Biochemist: How does a nanobody grip a helical surface where charged side chains lie among greasy ones? Our target is a Sel1 repeat family protein from Gammaproteobacteria.

Target: MSIKTVSKFAALTLLFSSQAMIGTNAIAAPSEAVISQYNLAAEGDEDKVEVVYEQLNQQIKSKGVDALSMVYLGSTQTLMGRDAFMPWNKMKYTEQGLVMISKGLSLLGTDSIDHQEYRQGLPESILAKAIAASTFTSLPDMFNHFERGYDIYLELLADESFSTQSYDATSWIYIYAIKASLRAGDVNQANQWLSEMQAENAQHPMTLQAEALINRAG

Starting nanobody: EVQLVESGGGLVQPGGSLRLSCAASGFTLSKSPISWVRQAPGKGLEWIGRIRKSGSLKYNPSLKSLVTISRDNSKNTLYLQMNSLRAEDTATYYCARRAKKGSIHGWDSTYYWGQGTTVTVSS

This is the structural model for those sequences.
Amino acid sequence: MSIKTVSKFAALTLLFSSQAMIGTNAIAAPSEAVISQYNLAAEGDEDKVEVVYEQLNQQIKSKGVDALSMVYLGSTQTLMGRDAFMPWNKMKYTEQGLVMISKGLSLLGTDSIDHQEYRQGLPESILAKAIAASTFTSLPDMFNHFERGYDIYLELLADESFSTQSYDATSWIYIYAIKASLRAGDVNQANQWLSEMQAENAQHPMTLQAEALINRAG
Amino acid sequence: EVQLVESGGGLVQPGGSLRLSCAASGFTLSKSPISWVRQAPGKGLEWIGRIRKSGSLKYNPSLKSLVTISRDNSKNTLYLQMNSLRAEDTATYYCARRAKKGSIHGWDSTYYWGQGTTVTVSS
Repeated sequence: MSIKTVSKFAALTLLFSSQAMIGTNAIAAPSEAVISQYNLAAEGDEDKVEVVYEQLNQQIKSKGVDALSMVYLGSTQTLMGRDAFMPWNKMKYTEQGLVMISKGLSLLGTDSIDHQEYRQGLPESILAKAIAASTFTSLPDMFNHFERGYDIYLELLADESFSTQSYDATSWIYIYAIKASLRAGDVNQANQWLSEMQAENAQHPMTLQAEALINRAG
Repeated sequence: EVQLVESGGGLVQPGGSLRLSCAASGFTLSKSPISWVRQAPGKGLEWIGRIRKSGSLKYNPSLKSLVTISRDNSKNTLYLQMNSLRAEDTATYYCARRAKKGSIHGWDSTYYWGQGTTVTVSS
């Protein structure tokens, strides 16, 4: 696997097969299978965007809302905006998605991460914040959400609960947080996050990718 | 190196039919989502429809009964069949390829365009 394949990883590199529970088990969060399809959609597979949108809506209708499902649904709606041709459809879908992400974030509870289900190797609250931040910081400036997404990264990566997670599961979050810091012109923050990655594992492919990313930005 | 060349436009009578072509070079047409769009004189852009890598089609609902998009991968060419043409279908017709960078969300609003082909529907 090449370093570039790892760098396209983002939310994709933790592909787990899981079956959606059918019946009374009340597992509301999106299945690993749905998340895998989302990761393909986010990488630009437009055919997967509509598939994921329908799957998340159907899950919410049958099992009710939860924070992680709403964040993924809202992010998927921003991908519909990415793929729309006409500016008014880009606006409509993206604004709908941003409202949905905001509602999902407002549903995040105060429960300890020790009591949360894991998706993609992360507690659901951490994953929800990471997906929201990656979405907010990937949007064009006209949507005025970059600062909000960057603030989420600043808070998330400083939280003690984040530092206790497996580096294999968090390394992609560092990559996108660093990309956001460079877009913000915050070179000091980029270097600080790189230092944290190096302390975890200086030879990890994602750590080497972060080094290259910062070096290219100059 | 990347080029899109539209052809097949011209003068046509109301009620007539026309097939437009979009020849692609410098990339494989079947690996990119491609749209047809048009611009009537003095008007803004109007999206007609698109074909995805999978072959999946989507149309502007207001034009769906008038147009058919198809693709010939052996000729690296996209087609737009138009039927029952009306004066309001007078426009310059373009195929547009979405620009794509290595971004996770691919938020690039830039499209690579052909030069367009002009369709005039007139008695």

Structural biologist: It has to repay the cost of stripping water from those charges. All the structures and outcomes here are computed, not measured.

Biochemist: The starting nanobody is our reference until a candidate beats it. What about swapping in P33R and H105F?

Structural biologist: Binder Pro33 touches target Glu46, while His105 hydrogen-bonds to target Tyr38, Ala42 and Arg82. Predicted binding is reduced. No reliable pose emerges, so contacts cannot explain why.

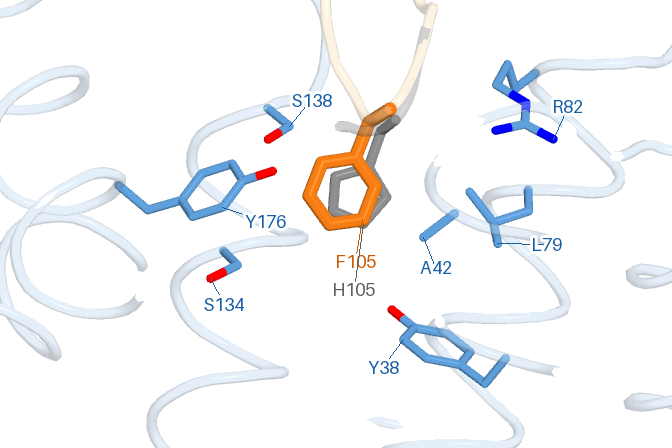
H105F, with the old side chain gray, the new one orange and target residues, including Tyr38, Ala42 and Arg82, blue. Throughout, dashed lines are the polar contacts of just the one model drawn; the text follows the consensus of the predictions, so the two can differ.

Biochemist: And G106N?

Structural biologist: Gly106 only grazes target Arg82. Predicted binding is improved, making this the reference. Asn106 is just as peripheral, but binder Ile104, His105 and Trp107 gain contacts, perhaps because replacing flexible glycine settles their loop, CDR3.

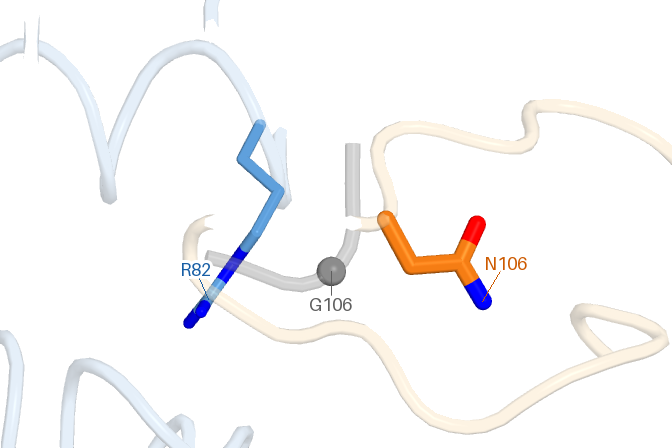
G106N beside target Arg82.

Biochemist: What do S54Y and H105Y do?

Structural biologist: Ser54 hydrogen-bonds to target Asp47, and His105 now to target Ser138. The pair sharply reduces predicted binding. Two tyrosines may crowd the site, but there is no trustworthy pose to check.

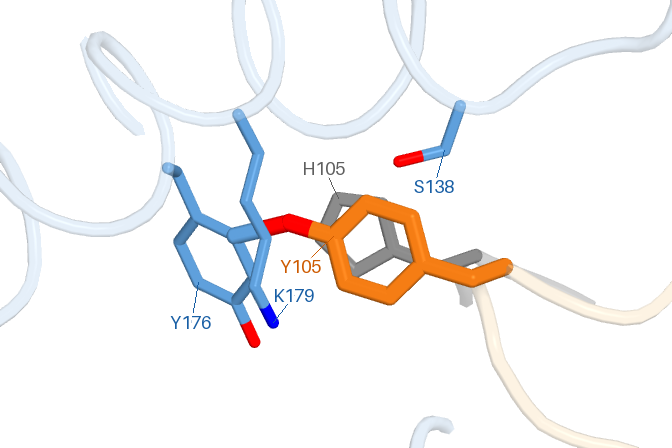
H105Y near target Ser138, Tyr176 and Lys179.

Biochemist: How about I104F?

Structural biologist: Ile104 rests against target Tyr176 and bonds to Ala42 through its backbone. Predicted binding is essentially unchanged, so the reference stays. The ring also reaches target Leu79, Ser134, Thr135 and Ser138, but wider contact alone apparently adds little.

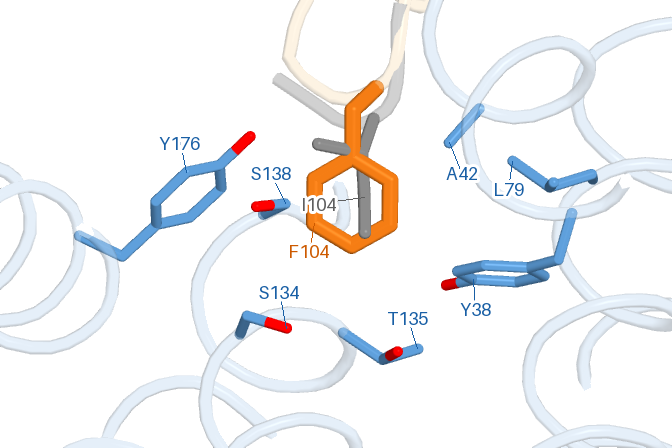
I104F among target Ala42, Leu79 and Tyr176.

Biochemist: Suppose I104F comes with R52S, S103G and S109E?

Structural biologist: Ile104 sits as before, Arg52 pairs with target Glu50, Ser103 touches target Glu43, and Ser109 brushes target Lys90. This candidate improves predicted binding, and all four swaps carry forward. Ser52 hydrogen-bonds to target Asp47, Gly103 bonds to the target backbone at Glu43, and Phe104 packs broadly again. Glycine may let the backbones meet, though no swap can take sole credit.

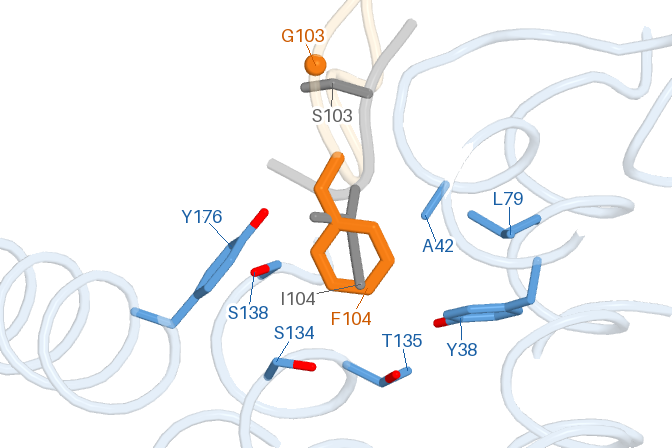
I104F and S103G near target Ala42, Leu79 and Tyr176.

Biochemist: What about K58H with H105Y?

Structural biologist: Lys58 forms a salt bridge with target Glu50, and His105 now nestles against target Thr78, Leu79, Ser138 and Leu139. Predicted binding is reduced. His58 offers only a hydrogen bond to Glu50, while Tyr105 shifts toward target Tyr176 and Lys179. Either the lost charge or the displaced ring could be responsible.

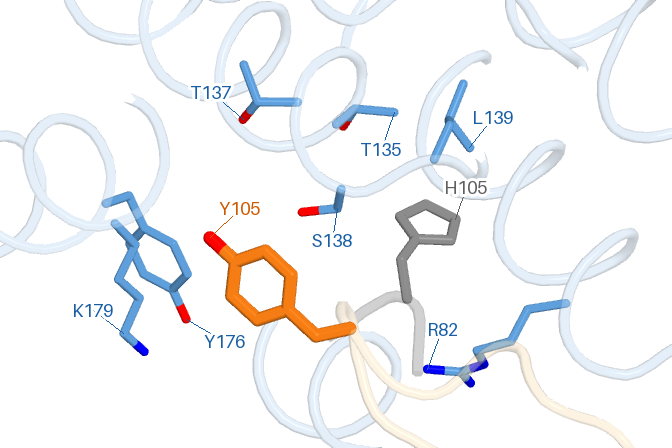
H105Y with target Ser138, Tyr176 and Lys179.

Biochemist: And P33L, R50I, N106S and Y111R together?

Structural biologist: Pro33 touches target Glu46, Arg50 bridges target Glu46 and Glu50, Asn106 skims target Arg82, and Tyr111 lies against target Phe85. Here predicted binding is greatly reduced. Leu33 and Ser106 change little, but Ile50 forfeits both salt bridges, and Arg111 brings positive charge near target Lys90. Poorer charge matching is the likely cost.

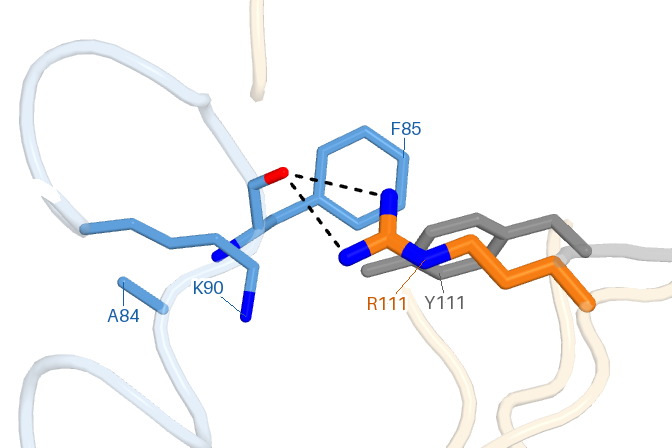
Y111R beside target Phe85 and Lys90.

Biochemist: How do H105F and T110E fare?

Structural biologist: His105 hydrogen-bonds to target Thr78, whereas Thr110 has no lasting partner. The swaps reduce predicted binding. Glu110 stays unengaged, and Phe105 moves toward target Tyr176 and Lys179, as tyrosine did. The niche seems to prefer a smaller, polar ring.

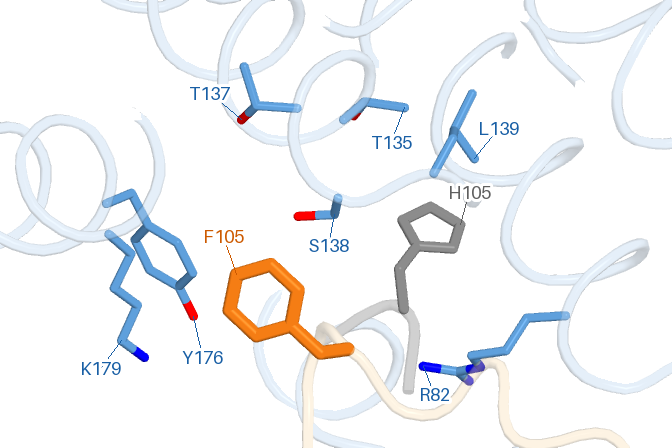
H105F near target Ser138, Tyr176 and Lys179.

Biochemist: What if L29F and K101P join H105F and T110E?

Structural biologist: Of the four original residues, only His105 steadily touches the target. The reduction in predicted binding is large. Phe105 keeps just target Ser138, and the others make no stable contact. Proline might distort CDR3, or Phe29 disturb the fold, but the contacts don't settle it.

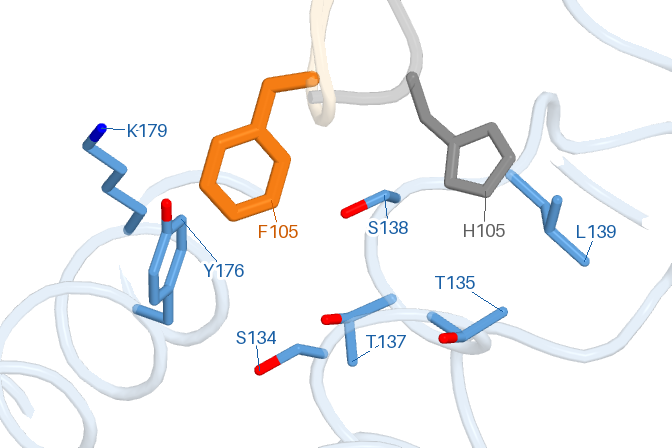
H105F among target Thr135, Ser138 and Leu139.

Biochemist: What happens with H105T and W107N?

Structural biologist: Close to His105 and its niche, Trp107 spreads across a target patch that includes Gly81, Leu139, Pro140 and Phe143. Predicted binding is strongly reduced. Neither replacement holds a contact, and the pose shifts, with binder Phe104 moving onto part of the vacated patch. Small polar groups probably cannot cover that surface.

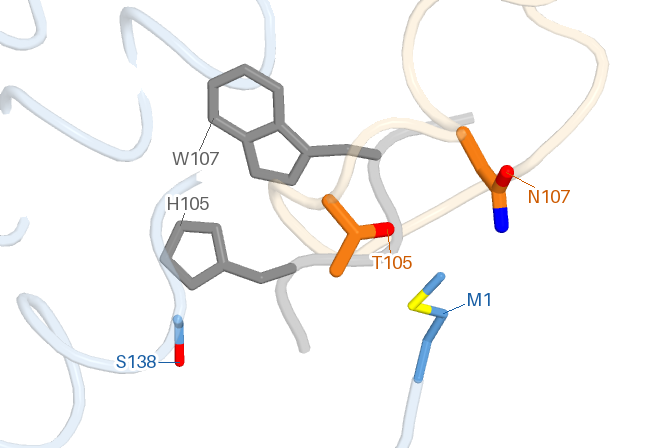
W107N and H105T with target Met1 and Ser138, the old binder overlaid on the new pose.

Biochemist: And R50Y with F104H?

Structural biologist: Arg50 pairs with the two target glutamates, and Phe104 spans the target from Ala42 to Tyr176. This candidate has much reduced predicted binding. Tyr50 hardly reaches target Glu46, and His104 retains only target Ala42. Lost charge pairing and lost nonpolar packing may both contribute.

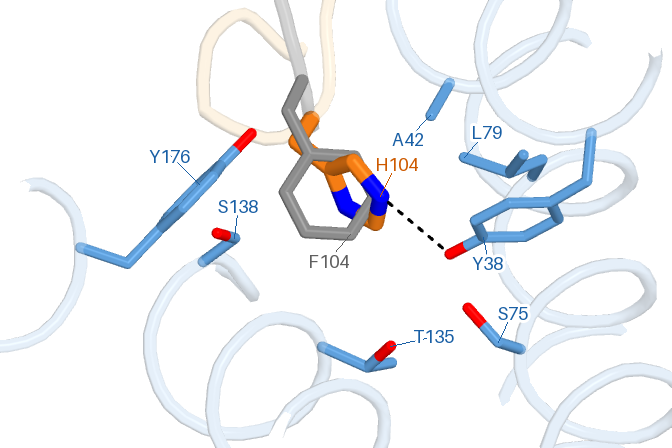
F104H among target Ala42, Leu79 and Tyr176.

Biochemist: What about H105T with W107Y?

Structural biologist: His105 starts against target Thr78, and Trp107 on its nonpolar patch. Predicted binding is reduced. Thr105 touches only target Ser138, but Tyr107 covers most of the patch and hydrogen-bonds to target Thr78 and Thr94. Since the earlier candidate with Asn107 shares Thr105 and fares worse, an aromatic ring at 107 appears valuable.

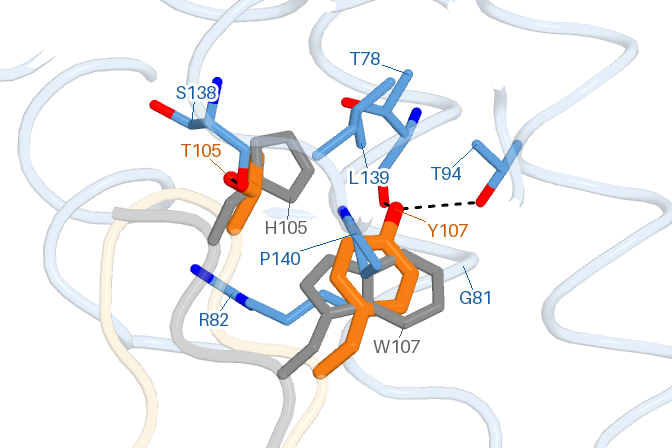
W107Y and H105T near target Thr78, Thr94 and Ser138.

Biochemist: What comes of A99V and K100R?

Structural biologist: Neither Ala99 nor Lys100 touches the target consistently. Predicted binding is improved, and both swaps enter the reference. Val99 makes no steady contact, while Arg100 forms a salt bridge with target Asp83 and bonds to the backbone of Arg82. Its broad guanidinium group plausibly gains enough to offset Arg82's nearby positive charge, though Val99 could help indirectly.

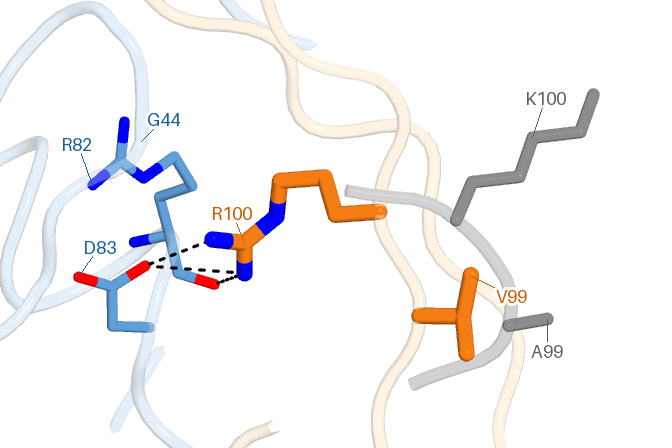
K100R and A99V with target Gly44, Arg82 and Asp83.

Biochemist: And P33V with G102P?

Structural biologist: Pro33 leans on target Glu46, and Gly102 scarcely meets target Glu43. With predicted binding improved, this becomes the reference. Both new residues keep the same contacts, leaving the gain unexplained, although proline might stiffen CDR3 in a useful shape.

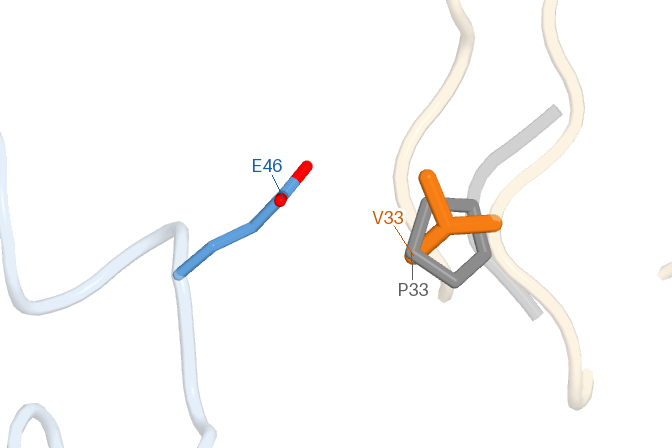
P33V beside target Glu46.

Biochemist: How about R100H, G103Y, H105L and N106Y?

Structural biologist: Arg100 pairs with target Asp83, Gly103 bonds to target Glu43, His105 now bonds to target Tyr38, Ser75 and Ala42, and Asn106 sits at the fringe. Predicted binding is reduced by a wide margin. His100 disengages, both tyrosines make only glancing contact, and Leu105 keeps the packing without the hydrogen bonds. Losing so much polar anchoring probably explains it.

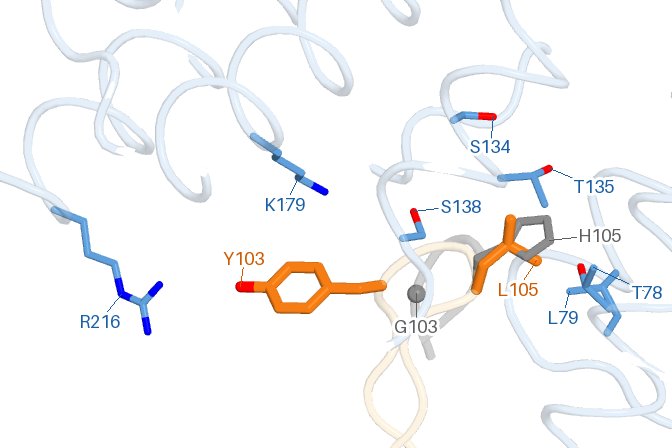
H105L and G103Y near target Leu79, Thr135, Ser138 and Lys179.

Biochemist: Which design comes out best overall?

Structural biologist: The one carrying P33V, R52S, A99V, K100R, G102P, S103G, I104F, G106N and S109E. Its predicted binding is greatly improved over the start, and its interface is modelled with confidence.

Final nanobody: EVQLVESGGGLVQPGGSLRLSCAASGFTLSKSVISWVRQAPGKGLEWIGRISKSGSLKYNPSLKSLVTISRDNSKNTLYLQMNSLRAEDTATYYCARRVRKPGFHNWDETYYWGQGTTVTVSS

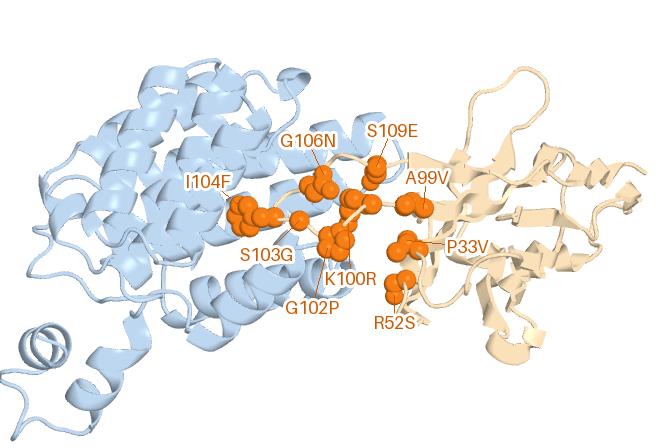
The final complex, with the target pale blue, the binder pale orange and side chains that differ from the start as orange spheres.

Biochemist: So what does this target want from a binder?

Structural biologist: The predictions favor a large aromatic at binder position 107, over target Leu139, Pro140 and Phe143, and histidine at 105, which both packs and hydrogen-bonds. Position 104 suits a nonpolar side chain, with glycine beside it at 103. Binder Val37, Trp47, Tyr111 and Trp113 surround target Phe85. Around these patches, binder Arg50, Lys58, Arg98 and Arg100 meet target Glu46, Glu50 and Asp83, while binder Glu109 pairs with target Lys90.

They disfavor a small polar residue at 107, removing the charge at 50, and adding positive charge near target Lys90. Every candidate replacing His105 also loses ground. All those swaps come in combinations, so their individual costs remain inferences.